# Side-chain substitutions in a nanobody against a beta-lactamase-related protein

A single tryptophan stands out among the strand residues that form most of the site considered here, on a beta-lactamase-related domain-containing protein from Mycobacteriaceae. The binder is a nanobody. All structures and effects on binding are computed, not measured.

Target sequence: MPGDPTATVWASTFVPAKSPIPGYGQDGYSVAWVDTPDGRLQVLVLGPRPEPGTVGRVVEKTLGDIATVVFEGDPT

Starting nanobody: EVKLVESGGGLVQPGGSLRLSCAASGSTFRIYLMGWYRQTPGKQRDLVADIFTSGTAKYGDSVKGRFTISRDNTKNTVYLQMNSLKPEDTAVYYCYGRQGIFTEYWGQGTQVTVSS

This is the structural model for those sequences.
């Protein structure tokens, strides 16, 4: 399945400030370090700050005008 | 260490075509986003095109319909087919990769010159 590797959160933090990316993180945003088959990535998060050990996926997104990958936790 | 190595630049007449290639050497992992920026002296780098491992691609407005980006995920290699070239396309073309918004890789650049 291209573009959707499983990721597990190693660590995360919440930044309580407006992100520099238009349309994302207006009231704060989370950064996560996530483990994937392709190594440990430092990524922005869609949704709430994930606790260490949270399982999710690396997903393709365009944030503002920037194409990137982000972490999204699996549905509960 | 990841190194991006461009090839395929050169001199071409207006209306001509070139194909750029860029391979990621030293990487044992997929690079989720790869693409091309270009820069003329005194200006900022502009997005030409980028493409995800899924094949989803985005193009700068000035190149839509003339340029096509593609990739071979098994080789971590991205290609840019440039057709109907104009003098305004003259620039240094940089390969880049992104592995999340905080991690970018850049090539050394290859010159493309469109001149009669």
């Amino acid at each position: 399945m291209p573009g959707d590797p499983t990721a597990t959160v190693w660590a995360s933090t919440f930044v309580p400030a407006k992100s520099p990316i238009p349309g994302y993180g207006q009231d704060g945003y989370s950064v996560a370090w996530v483990d994937t088959p392709d190594g440990r990535l430092q990524v922005l998060v869609l949704g709430p700050r994930p606790e260490p050990g949270t399982v999710g996926r690396v997903v393709e997104k365009t944030l503002g005008d920037i194409a990137t990958v982000v972490f999204e936790g699996d549905p509960t | 260490e990841v190194k991006l190595v461009e090839s395929g630049g050169g001199l071409v007449q207006p209306g001509g075509s070139l194909r750029l290639s860029c391979a990621a050497s030293g990487s044992t992992f997929r690079i989720y986003l790869m693409g091309w920026y270009r820069q003329t002296p005194g200006k900022q780098r502009d997005l030409v095109a980028d493409i995800f491992t899924s094949g989803t691609a985005k193009y700068g407005d000035s190149v839509k319909g003339r340029f096509t980006i593609s990739r071979d995920n098994t080789k971590n290699t991205v290609y840019l087919q440039m057709n109907s070239l104009k003098p305004e396309d003259t620039a240094v073309y940089y390969c880049y990769g992104r592995q999340g918004i905080f991690t970018e890789y850049w090539g050394q650049g290859t010159q493309v010159t469109v001149s009669s």

Numbering is sequential along each chain and follows no antibody scheme. Initially, CDR1 residues F29, R30 and Y32 gather around target D38, CDR2 residues F52 and S54 meet target E60, and CDR3 residues I101 and F102 cover a hydrophobic patch around target L44. Each trial alters the baseline, the best design so far, and only improvements are carried forward.

(1) The predicted effect of L33M with D50E on binding, judged against the baseline, is a large reduction. Binder L33 rests against target A67, whereas methionine hardly reaches it, and either acid at position 50 only grazes it. Binder R30 also loses a backbone hydrogen bond to target D38. The longer side chains may unsettle the fit.

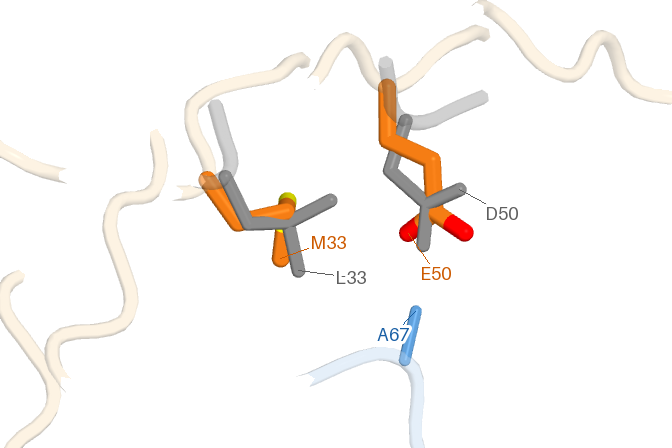
L33M and D50E beside target A67, with old side chains gray, new ones orange and target residues blue. Dashes in these pictures mark polar contacts in a single prediction; the text follows the consensus of the predictions, so the two can differ.

(2) In this model, S54H with G100I appears to leave the nanobody far worse at binding. Binder S54 hydrogen-bonds to target E60, and G100 lies lightly against target Q42 and V43. The variant cannot be placed reliably, so its contacts offer no explanation.

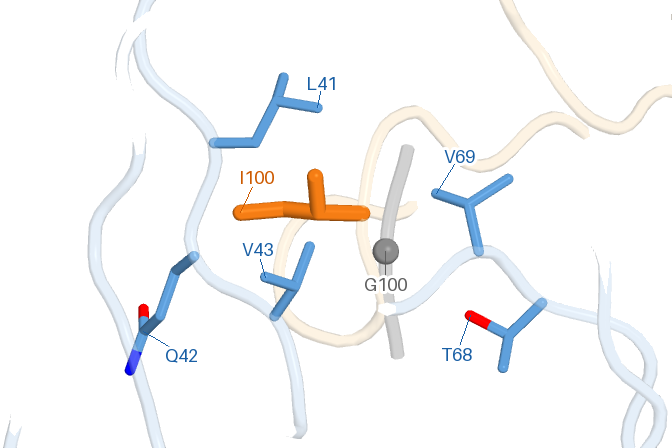
G100I, overlaid on the baseline pose, near target L41, Q42, V43, T68 and V69.

(3) The S54K/F102N mutant is expected to bind less avidly than the baseline. The lysine forms a salt bridge with target D4. The asparagine hydrogen-bonds to target Q42 but gives up the phenylalanine's packing against target V31 and L44. The new polar contacts probably fail to repay that lost hydrophobic cover.

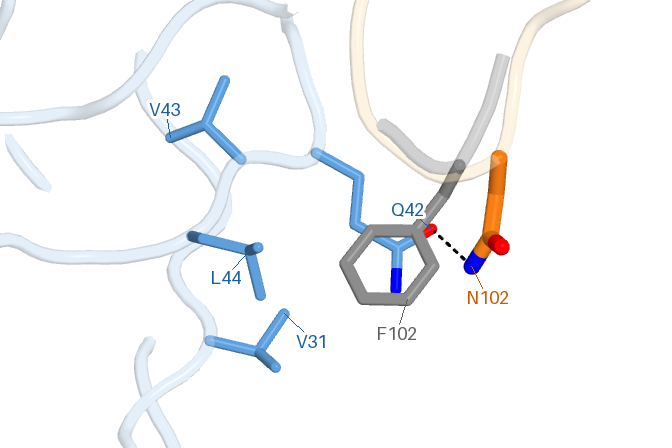
F102N with target V31, Q42, V43 and L44.

(4) The computed effect of F52L with T53A is a large reduction in binding. The ring of binder F52 lies across target E60, A67, T68 and V69, while binder T53 only brushes the target. No dependable pose emerges, although the ring seems the likelier loss.

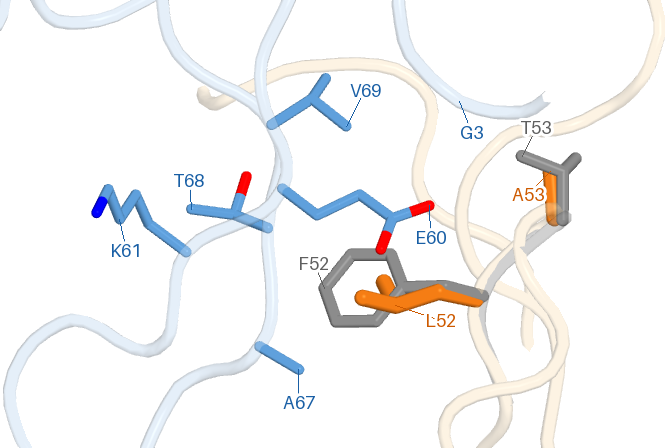
F52L and T53A, overlaid on the baseline pose, near target E60, A67, T68 and V69.

(5) As modelled, Y32I with R98G leaves a much poorer binder. The substitutions remove the hydroxyl and guanidinium groups from residues that hydrogen-bond to target D38 and the target A67 backbone, respectively. The variant's placement is uncertain, and either loss could be responsible.

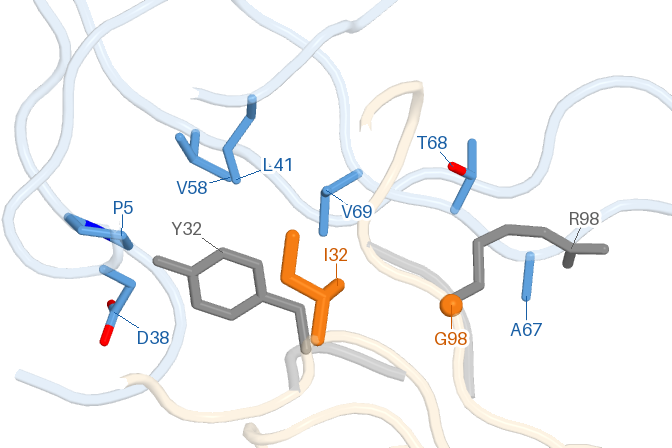
Y32I and R98G, overlaid on the baseline pose, near target D38, L41, A67 and T68.

(6) The F29Y/G100F mutant is predicted to bind more avidly than the baseline, and replaces it. Where glycine made little contact, F100 packs against target V31, Q42, V43 and L44. Binder residue 29 moves from target D38 to target W33 and R40, hydrogen-bonding to the tryptophan. The pose shifts, and binder R30 trades its salt bridge with target D38 for hydrogen bonds to the target backbone. Covering the hydrophobic strand surface plausibly helps, but neither substitution can be credited alone.

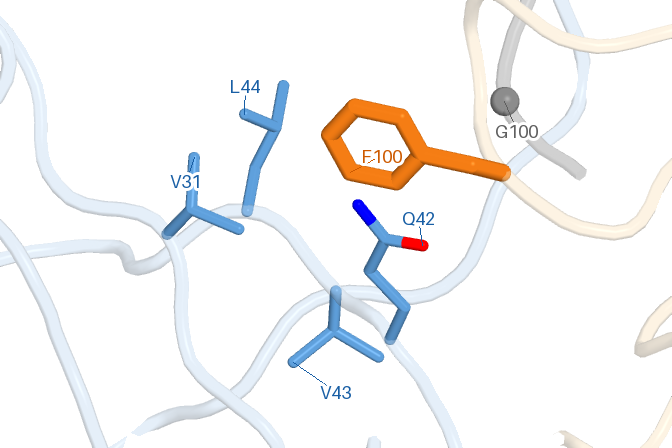
G100F, with the old binder overlaid on the new pose, against target V31, Q42, V43 and L44.

(7) Judged against this new baseline, the predicted effect of S54R with F100W is a reduction in binding. The arginine touches target P5 but loses the serine's hydrogen bond to target E60. The tryptophan retains target V31 and Q42 but not V43 or L44, suggesting that the larger ring fits less closely.

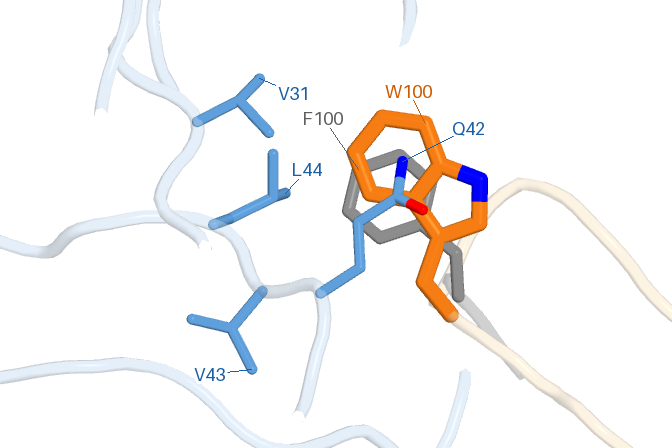
F100W with target V31, Q42, V43 and L44.

(8) In this model, Y29E with F102W appears to make the nanobody better at binding, and both enter the baseline. Binder F102, which has rested on target P20 and I21 since the pose shifted, gives way to an indole that also reaches target Y29 and L44. Binder E29 still hydrogen-bonds to target W33 and lies against target R40. Broader hydrophobic burial and an acid near that arginine may both contribute.

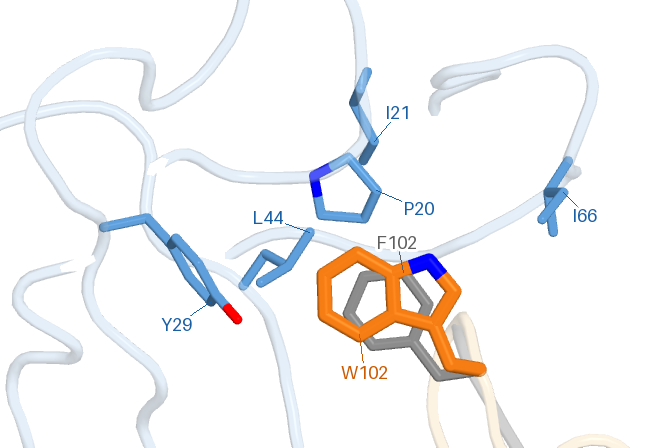
F102W among target P20, I21, Y29, L44 and I66.

(9) The F52L/K58N mutant is expected to bind far less avidly than the baseline. Leucine keeps contact with target E60 but loses target V69, and binder Y32 loses its hydrogen bond to the target A67 backbone. Binder residue 58 makes no stable contact in either form, which points to the missing ring as the cause.

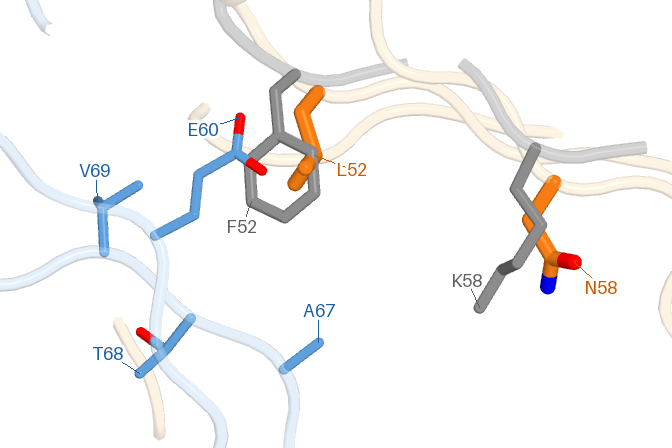
F52L and K58N with target E60, A67, T68 and V69.

(10) The modelled effect of Q99K with F100W is a large reduction in binding. Binder Q99 only skims target Q42, whereas F100 is well seated on the strands. No reliable pose results, but a second setback involving F100W suggests that tryptophan is too bulky here.

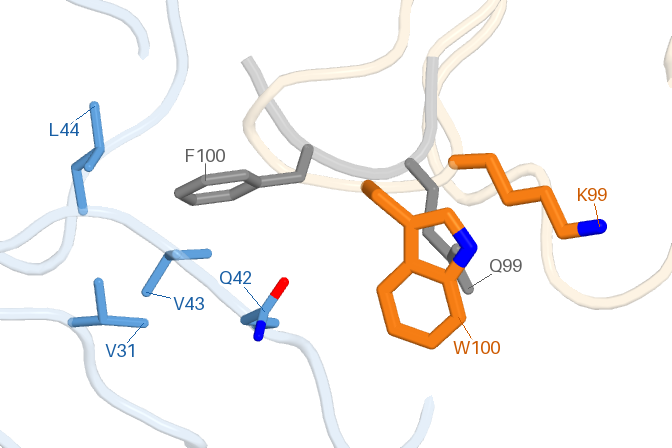
Q99K and F100W near target V31, Q42, V43 and L44.

(11) In the model, E29S with F52L leaves the nanobody much worse at binding. The pair removes the acid that bonds to target W33 and the ring that covers target V69. The variant's position is unresolved, though the result matches the earlier F52L trials.

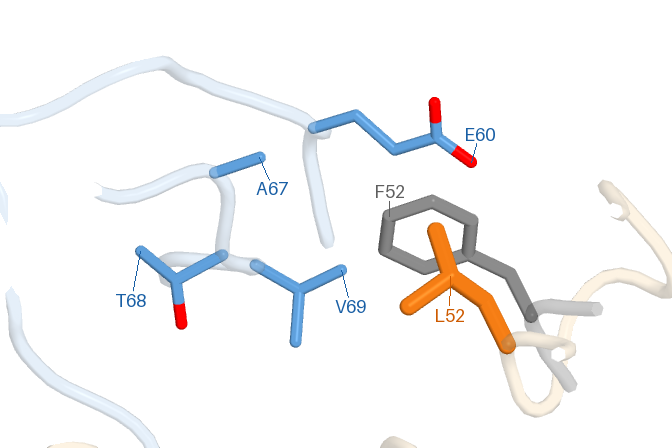
F52L beside target E60, A67, T68 and V69.

(12) The F52L/F100S mutant is predicted to bind far more weakly than the baseline. Two interfacial rings disappear together, and no trustworthy pose remains. A small, polar serine is unlikely to cover target V31 and L44, but its cost cannot be separated from that of F52L.

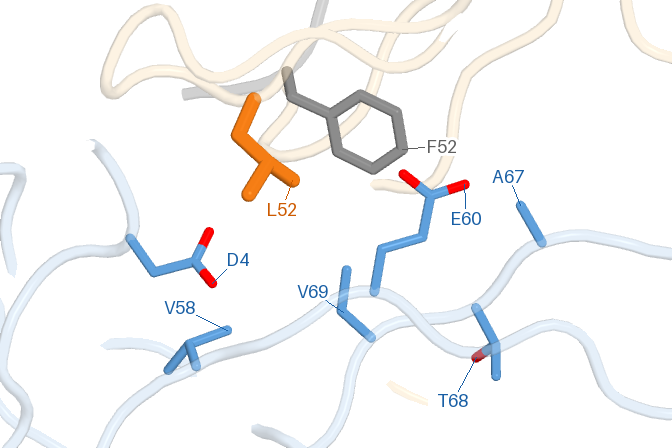
F52L with target D4, V58, E60, A67, T68 and V69.

(13) The computed effect of E29L with I101V is roughly neutral, so the baseline stands. Leucine packs against target W33 and R40 without the glutamate's hydrogen bond, and valine keeps the isoleucine's contacts with target L44, I66 and T68. Neither that bond nor the extra carbon seems essential.

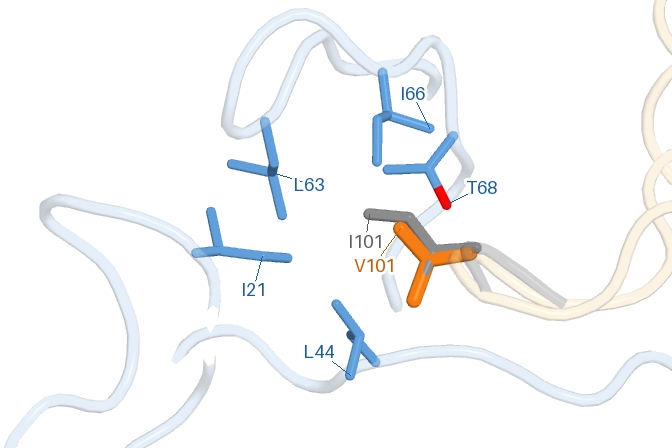
I101V among target I21, L44, L63, I66 and T68.

(14) In this model, R30E with W102I appears to leave the nanobody far worse at binding. One substitution reverses a charge near target D38, and the other removes the indole spanning target P20, I21, Y29 and L44. Without a credible pose, the contacts cannot distinguish their effects.

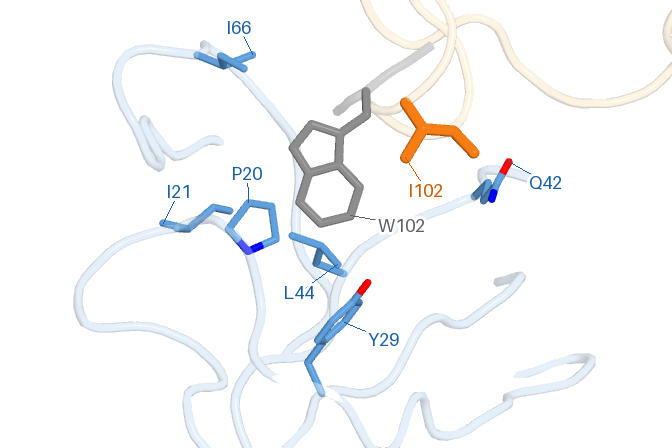
W102I, overlaid on the baseline pose, near target P20, I21, Y29 and L44.

(15) The E29R/F52Y mutant is expected to bind much less avidly than the baseline. The new arginine may be repelled by target R40, and the added hydroxyl may crowd target E60 or V69. Both ideas are conjecture, since the variant has no well-defined placement.

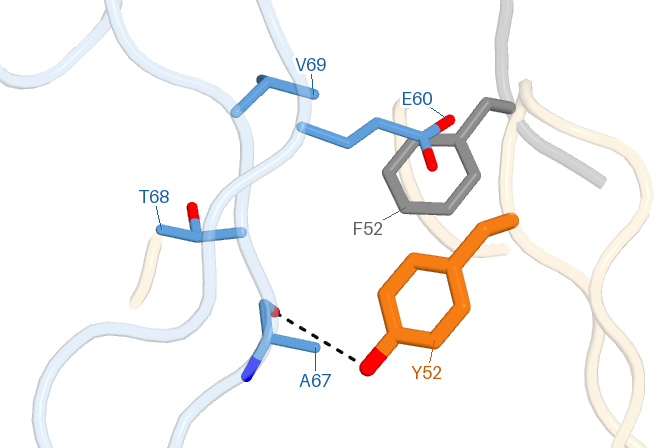
F52Y beside target E60, A67, T68 and V69.

(16) The predicted effect of E29V with R30E is about neutral, and neither is kept. Valine leaves target W33 for target L41. Binder E30 loses the hydrogen bond to target D38 but preserves the backbone pairing with target R40, which needs no particular side chain. This tolerance suggests that W102I drove the loss in trial 14.

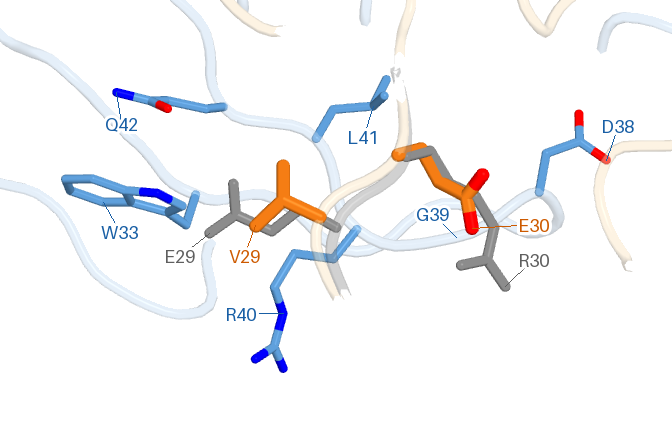
E29V and R30E with target W33, D38, G39, R40 and L41.

The best design is that of trial 8. It carries F29E, G100F and F102W relative to the start and is predicted to bind far better, with a confidently modelled interface.

Final nanobody: EVKLVESGGGLVQPGGSLRLSCAASGSTERIYLMGWYRQTPGKQRDLVADIFTSGTAKYGDSVKGRFTISRDNTKNTVYLQMNSLKPEDTAVYYCYGRQFIWTEYWGQGTQVTVSS

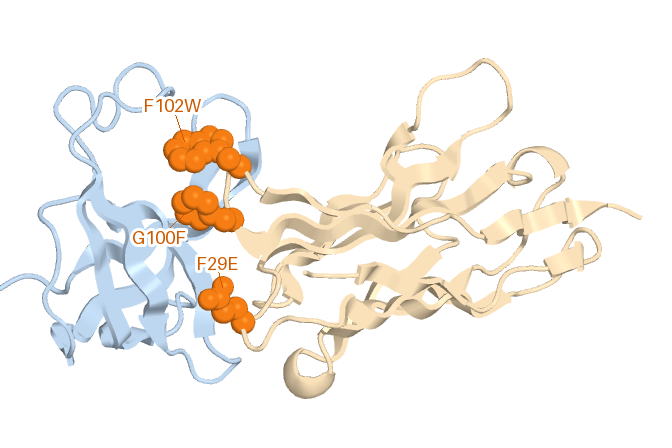
The final complex, with the target pale blue, the binder pale orange and side chains that differ from the start as orange spheres.

The predictions favor a hydrophobic CDR3: phenylalanine at binder position 100 over target V31, V43 and L44, isoleucine or valine at 101 against target I66 and T68, and tryptophan at 102 reaching target P20, I21 and Y29. In CDR2 they favor phenylalanine at 52 against target V69, with the small hydroxyl residues S54 and T56 bonding to target E60. In CDR1, Y32 supplies packing and hydrogen bonds at target A67 and T68, while position 30 pairs with the target through its backbone. Binder position 29, near target W33, accepts glutamate, leucine or valine.

The changes to avoid are leucine or tyrosine at binder position 52, bulky or basic residues at 54, tryptophan at 100 and non-aromatic residues at 102. Each accompanies weaker predicted binding whenever it is tried, although the pairing of substitutions makes every single-position preference an inference.